Minibinder design against Weissella NrdI

The target is the class Ib ribonucleoside-diphosphate reductase assembly flavoprotein NrdI from Weissella.

Target sequence: MMPLNLLYISISGNTRSFIDKLTTFADEQGQLSFEPIEVSDASPDIITNSPFFVFVPTYLDGGNGIGNGIIEIMTDALREQLEIPENAKNLIGIIGSGNKNFNAQYILTARRYAVDFNAPLIANYELRGTQSDVERVYQAINQRFYEYNH

Starting binder sequence: QFMPDVSLEELEEIIRKAEEELAKAEAAGDEDEARDIRSALAFGQKIYRNKPSYGSKAPTLMRFAYAELRQFL

A model of the two together, with the target as the first chain:
């Protein structure tokens, strides 16, 4: 089986750190394997041709006053990739990361992705994650991929 | 509940503390920890150096940078 693509953006290194640990864990399990694809502002359109998962961190500003909304900052390049119709068709799961010290905004970007791109938010973790988070997220991906194929 | 605003002095201090943690990770040969600290430092230092360029977003970015560096302390 070809590796599953993991599309992500990493602003401070937390998401990259998590995905590196996750990919290592998957190789150790010997069932799923992953191909990470990092997105940045400089990325060309990345066209997927197979089911994939997305990892999105949470960077938000605003949300005060009448008529003001909470806006996503720093992660627009990833959203733009998912807006490409071929990618929207192939997105099968979303993993959100955040920091619970931000309370109601915790993983808001991933929750918005789930609505906007009609794909399940299957897991979440904080900051660069723990090994327990890695194992739990691996199982969520494994379960979601199984359900997608059956 | 949001984290309180972070001063430039507070951001500078947590950068210094994280630089100490980087030195410890390097001395211990913990390359995964060192890589992660370097990434958080790069983000925090970028925010610190360029605060005037962020305008009204600066307090938000400084809170993120502080919180992300704090995970290593």
């Amino acid at each position: 089986m070809m590796p599953l693509n993991l599309l992500y953006i990493s602003i401070s290194g937390n998401t990259r750190s998590f995905i590196d640990k996750l990919t290592t864990f998957a190789d150790e399990q010997g069932q799923l394997s992953f191909e990470p694809i990092e997105v940045s502002d400089a990325s060309p359109d990345i066209i997927t041709n197979s089911p994939f998962f997305v990892f999105v961190p949470t960077y938000l500003d605003g949300g005060n006053g009448i008529g003001n909304g909470i806006i996503e900052i720093m992660t627009d390049a990833l959203r733009e990739q998912l807006e490409i119709p071929e990618n929207a068709k192939n997105l099968i799961g979303i993993i959100g990361s955040g920091n619970k010290n931000f309370n109601a905004q915790y993983i808001l970007t991933a929750r918005r992705y789930a609505v906007d791109f009609n794909a399940p938010l299957i897991a979440n973790y904080e900051l660069r994650g723990t090994q327990s988070d890695v194992e739990r997220v691996y199982q969520a991906i494994n379960q979601r991929f199984y359900e997608y194929n059956h | 509940q949001f984290m309180p605003d972070v001063s430039l002095e507070e951001l500078e201090e947590i950068i210094r503390k994280a630089e100490e943690e980087l030195a410890k990770a390097e001395a211990a040969g913990d390359e995964d920890e060192a890589r992660d600290i370097r990434s958080a430092l790069a983000f925090g230092q970028k925010i610190y150096r360029n605060k005037p360029s962020y305008g009204s977003k600066a307090p938000t970015l400084m809170r993120f940078a502080y919180a992300e560096l704090r995970q290593f302390l």

All structures and the effects of all sequence changes are inferred from computer predictions, not measured.

The first variant combines Lys57Leu, Leu61Gln and Phe72Arg in the binder's third helix, and its predicted affinity is far lower than that of the starting design, which stays as the parent sequence. Originally these residues lie against target Ile73, Met74 and Arg128, respectively; the variant has no reliable bound structure. A polar glutamine beside methionine and one arginine facing another are both plausible liabilities, but their effects cannot be separated.

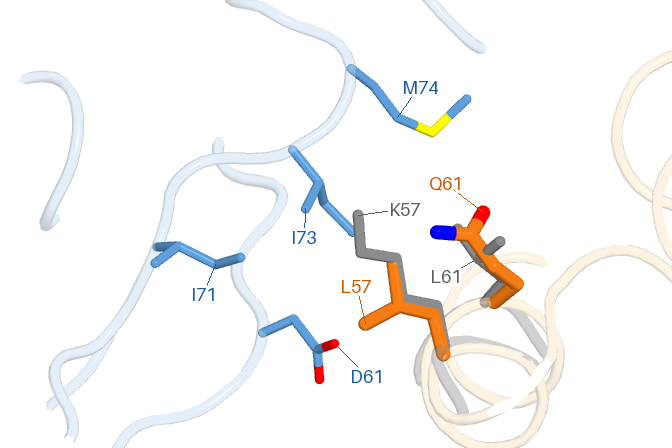
Lys57Leu and Leu61Gln, overlaid on the earlier pose near target Asp61, Ile71, Ile73 and Met74, with old side chains gray, new ones orange and target residues blue. These views use one predicted model apiece and draw its polar contacts as dashes; the discussion ignores those that don't recur across predictions.

Gln1Asn, at the binder's N-terminus, scores above the parent sequence and is carried forward. Glutamine only grazes target Asn101, while the shorter asparagine grazes Asn101, Phe102 and Asn103. Such faint contacts do not clearly explain the gain.

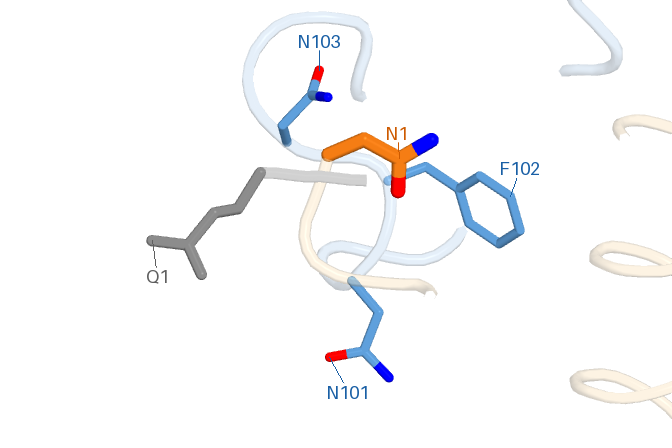
Gln1Asn with target Asn101, Phe102 and Asn103.

With Ser39Asp in the second helix, predicted affinity is higher, and the change is kept. Serine makes only glancing contact with target Ser12, Gly13 and Arg16. Aspartate rests against Gly13 and forms a salt bridge with Arg16, so pairing with that positive charge probably helps. Binder Glu68 also gains a hydrogen bond to target Asn14 and shifts its packing from Tyr59 to Ser12.

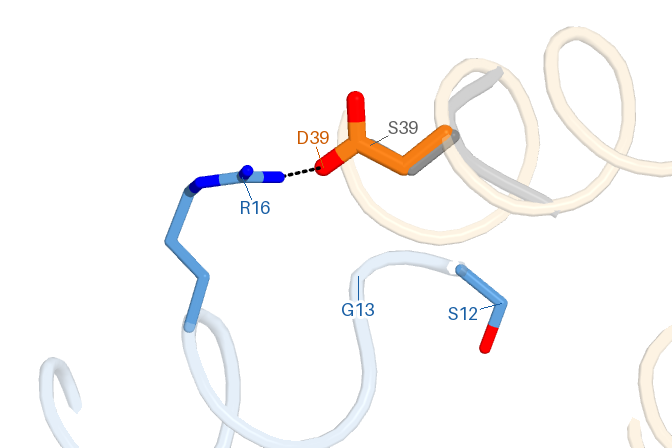
Ser39Asp with target Ser12, Gly13 and Arg16.

Phe2Leu, in the N-terminal loop, leaves predicted affinity about the same and is not adopted. The phenylalanine skims target Asn64 and Asn101, whereas leucine settles against Asn101 and Asn103. Closer contact with these polar side chains seems to offer a hydrophobic residue little.

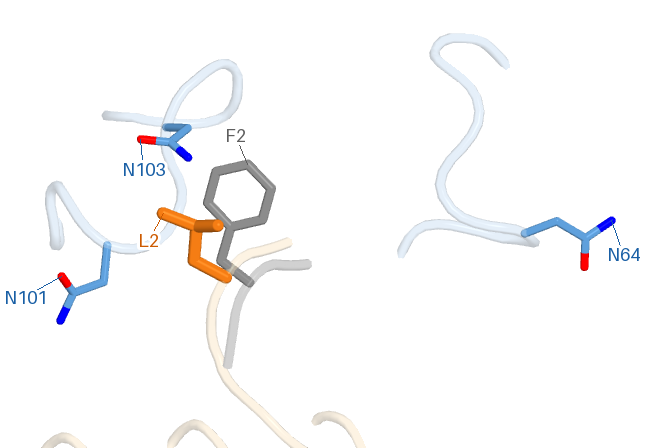
Phe2Leu with target Asn64, Asn101 and Asn103.

A variant carrying Phe2Tyr, Ala40Glu and Phe64Arg scores far below the parent sequence and is dropped. It cannot be placed on the target with confidence. In the parent sequence, binder Ala40 makes a backbone-to-backbone hydrogen bond with target Ser12, and binder Phe64 lies against the rings of target Tyr59 and Phe102. Glutamate could crowd the close backbone approach, and arginine could disrupt the aromatic cluster.

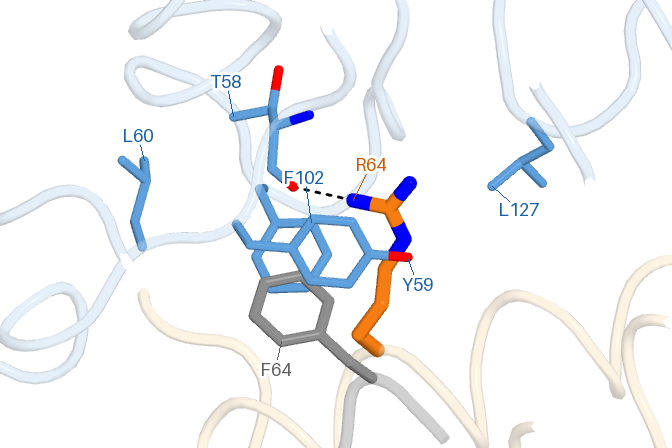
Phe64Arg with target Thr58, Tyr59, Leu60, Phe102 and Leu127.

On its own, Phe2Tyr scores level with the parent sequence, which is retained. Tyrosine, like phenylalanine, only brushes target Asn101, and its hydroxyl finds no steady partner. This points to Ala40Glu, Phe64Arg or both as the likely source of the previous loss.

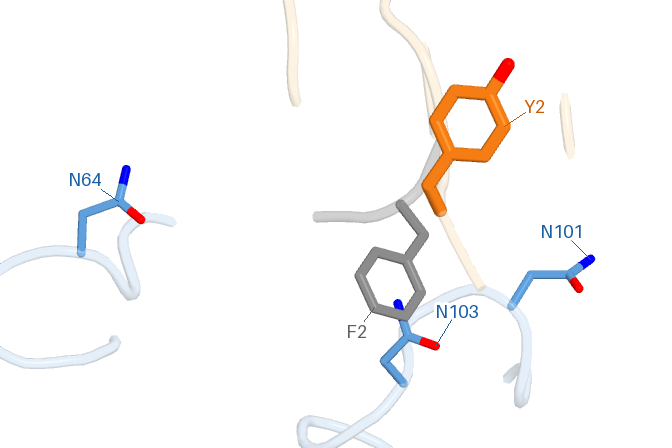
Phe2Tyr with target Asn64, Asn101 and Asn103.

Predicted affinity is much lower for the combination of Phe2Leu, Thr60Pro and Glu68Lys, which is discarded. No dependable binding mode emerges. In the parent sequence, binder Thr60 hydrogen bonds to target Asp61, and binder Glu68 to target Ser12, Asn14 and Tyr59. Proline removes the hydroxyl and tends to distort a helix, while lysine reverses the charge in a polar network. Either could be responsible, since Phe2Leu alone is neutral.

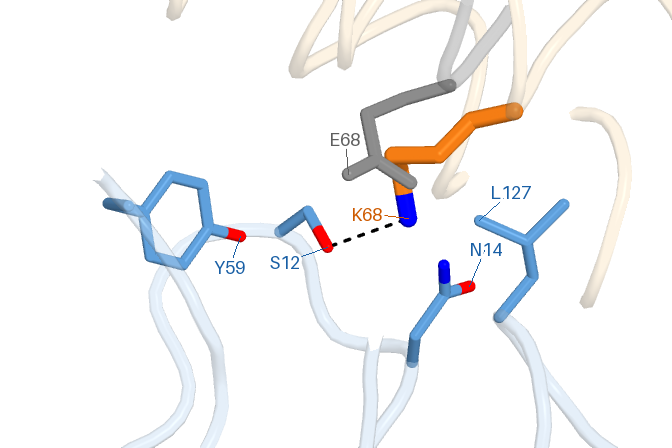
Glu68Lys with target Ser12, Asn14, Tyr59 and Leu127.

Asp36Gln, in the second helix, scores well below the parent sequence, a large loss, and is set aside. Aspartate hydrogen bonds to target Ser17 and forms a salt bridge with Arg128. Glutamine hydrogen bonds to both but has no charge to pair with the arginine. The backbone bond from binder Ala40 to target Ser12 also disappears, as does the contact of binder Phe43 with target Met74. Neutral hydrogen bonds appear to be a poor substitute here, and the longer side chain may also unseat the helix.

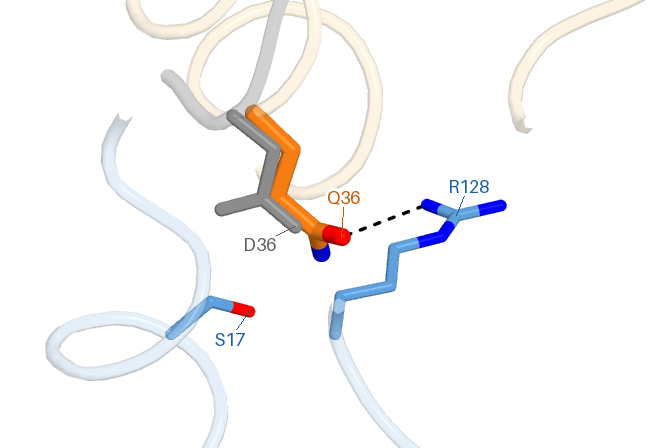
Asp36Gln with target Ser17 and Arg128.

Thr60Ser gives a higher predicted affinity and becomes part of the parent sequence. Both residues touch and hydrogen bond to target Asp61, so the visible differences lie elsewhere. Binder Leu61 now reaches target Ile73, binder Phe64 reaches target Thr58, and binder Phe43 trades target Met74 for Tyr59. Removing a methyl group may let the third helix sit more snugly while preserving the useful hydroxyl.

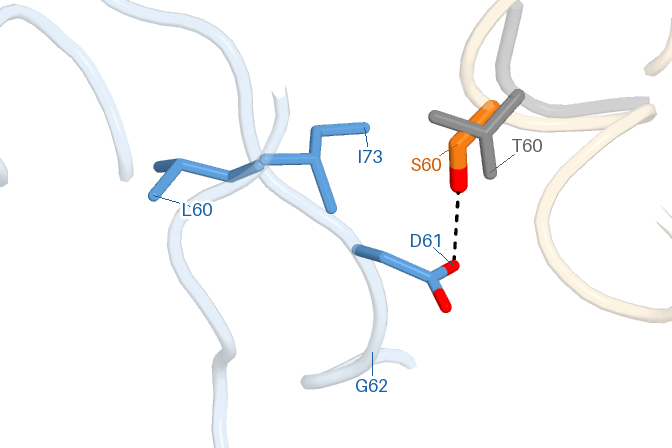
Thr60Ser with target Leu60, Asp61, Gly62 and Ile73.

Arg63Lys makes no appreciable difference to predicted affinity, and arginine stays. Both side chains are long and positive, and both make only marginal contact with target Phe102, consistent with a position at the rim of the interface.

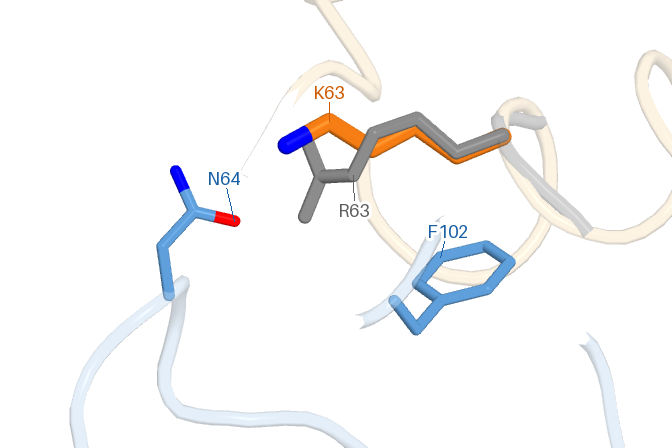
Arg63Lys with target Asn64 and Phe102.

The Leu61Thr variant scores below the parent sequence and is not kept. Leucine spans target Ile73 and Met74, a hydrophobic patch on a loop, whereas the shorter, more polar threonine reaches only Met74. Binder Phe43 regains its contact with Met74, but this apparently does not make up for poorer coverage of the patch.

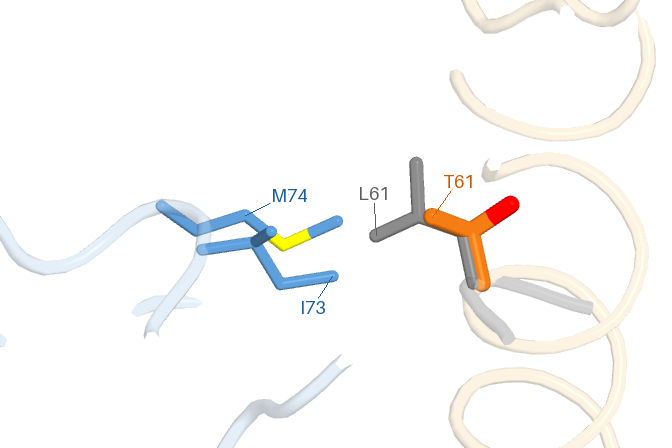
Leu61Thr with target Ile73 and Met74.

For Glu68Lys alone, predicted affinity is far lower, and the parent sequence stands. Glutamate here hydrogen bonds to target Ser12 and Tyr59, while the lysine variant yields no trustworthy complex. Lysine cannot accept hydrogen bonds through its charged side chain, which probably leaves these partners unsatisfied. This change could by itself account for the loss in the earlier variant that contains it.

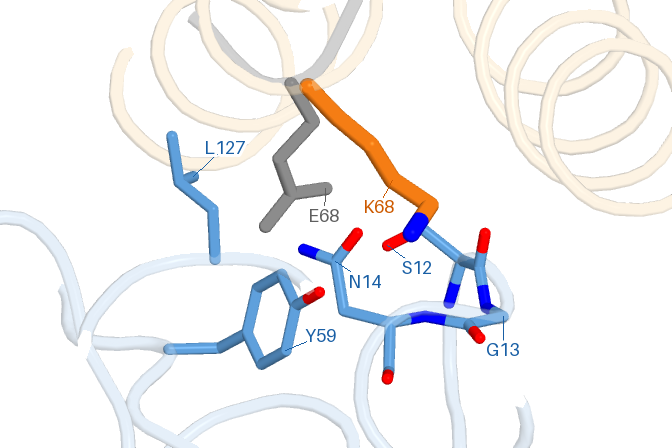
Glu68Lys, overlaid on the earlier pose near target Ser12, Gly13, Asn14, Tyr59 and Leu127.

Together, Met3Val, Arg35Tyr and Gln71Ala score below the parent sequence, and none is retained. Valine preserves methionine's contacts with target Asn101 and Phe102. Tyrosine gives up the salt bridge to target Asp20 and only skims Arg16. Alanine loses glutamine's hydrogen bond to target Asn14 and most of its contact with Leu127 and Arg128. The lost polar interactions are the likelier causes, though neither is tested alone.

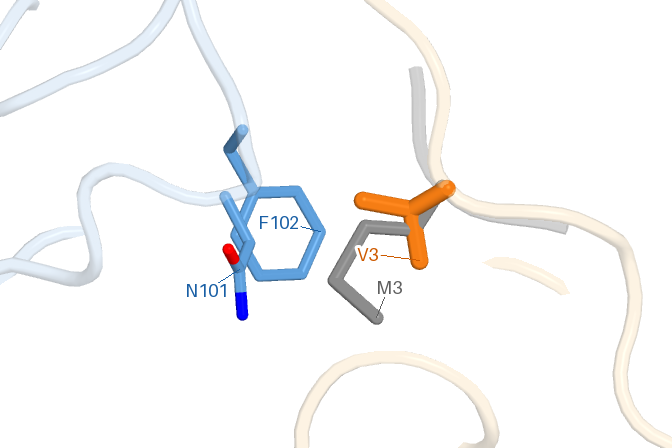
Met3Val with target Asn101 and Phe102.

Glu68Leu also comes with a much lower predicted affinity and is rejected. Leucine cannot make glutamate's hydrogen bonds to target Ser12 and Tyr59, and the bound arrangement becomes uncertain. Because an uncharged replacement fares badly too, the earlier loss probably reflects the missing carboxylate and not just lysine's positive charge.

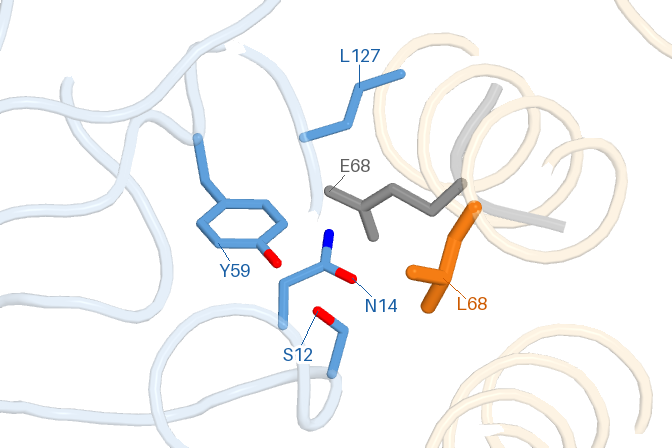
Glu68Leu with target Ser12, Asn14, Tyr59 and Leu127.

Predicted affinity is lower with Phe64Leu, so phenylalanine remains. Its ring contacts target Thr58, Tyr59, Leu60 and Phe102, while leucine holds on to only Tyr59 and Phe102. Hydrophobic character alone seems insufficient, and the broad, flat ring probably fills this site better.

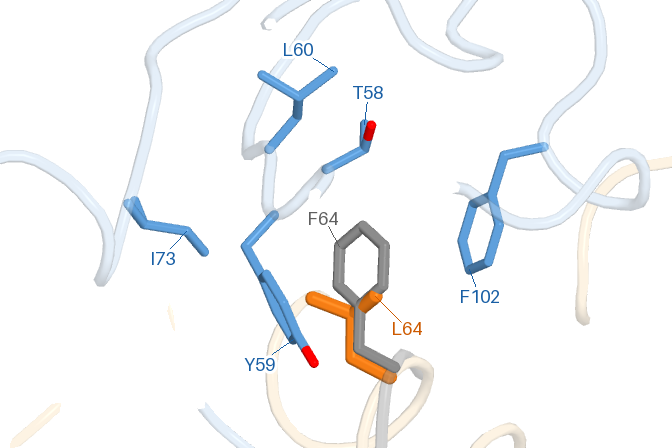
Phe64Leu with target Thr58, Tyr59, Leu60, Ile73 and Phe102.

Arg63Met scores on a par with the parent sequence and is not taken forward. Methionine lies against target Phe102, which arginine only grazes, while binder Phe64 loses contact with target Thr58. Neither the added packing nor the removed charge has a clear net effect.

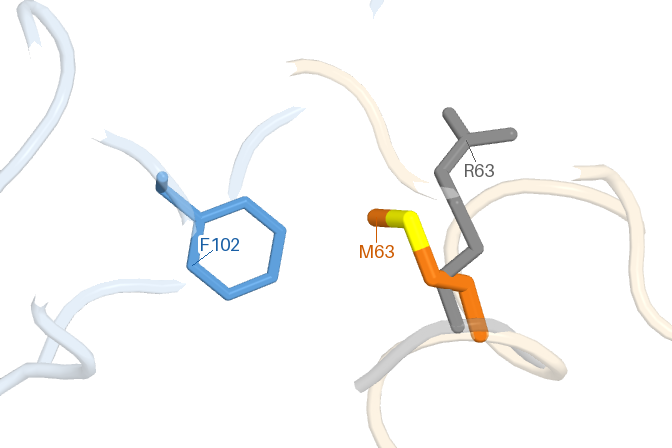
Arg63Met with target Phe102.

A variant with Asn1Gln, Phe2Leu and Glu68Asp scores above the parent sequence, and all three changes are kept. The restored Gln1 has no steady target contact, and Leu2 rests on target Asn103. Asp68 retains glutamate's hydrogen bonds to target Ser12 and Tyr59 and adds one to Asn14, which glutamate makes in only some earlier structures. Binder Ala67 now meets target Phe102, while binder Phe64 loses target Thr58. The shorter carboxylate may fit the polar site better. That is plausible because Phe2Leu is neutral and asparagine beats glutamine at position 1 in earlier variants, but Glu68Asp is never tested alone.

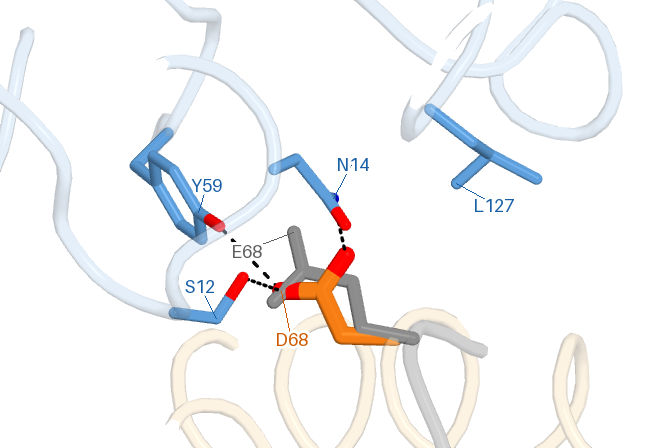
Glu68Asp with target Ser12, Asn14, Tyr59 and Leu127.

This variant is the best overall, with a confidently modelled interface and a predicted affinity far higher than at the start. Its net changes are Phe2Leu, Ser39Asp, Thr60Ser and Glu68Asp.

Final binder sequence: QLMPDVSLEELEEIIRKAEEELAKAEAAGDEDEARDIRDALAFGQKIYRNKPSYGSKAPSLMRFAYADLRQFL

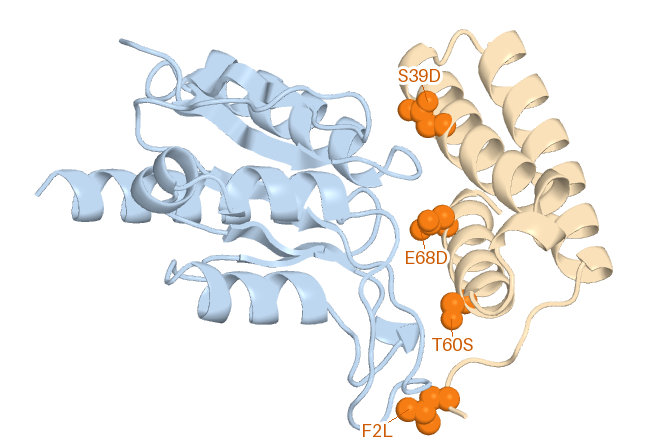
The whole final complex, with the target pale blue, the binder pale orange and side chains that differ from the start shown as orange spheres.

Against this target, the predictions favor well-placed acidic side chains in the binder's second and third helices. Binder position 36 suits aspartate, which engages target Ser17 and Arg128, and position 39 suits aspartate facing target Arg16. Position 68 calls for a carboxylate, possibly best as aspartate, among target Ser12, Asn14 and Tyr59. Beside these, the predictions favor an aromatic ring at binder position 64 against target Tyr59, Leu60 and Phe102, leucine at 61 over target Ile73 and Met74, and a small serine at 60 to hydrogen bond with target Asp61.

Binder Arg35, Ala40, Lys57, Gln71 and Phe72 also contact the target, but are changed only in groups, so the case for keeping them is less direct. Binder Glu33 and Phe43 contribute contacts and are never varied. Positions 2 and 63 tolerate the alternatives tried, and the evidence at position 1 is mixed. The predictions argue most strongly against removing the negative charge at 36 or 68, and also against shrinking the hydrophobic side chains at 61 and 64.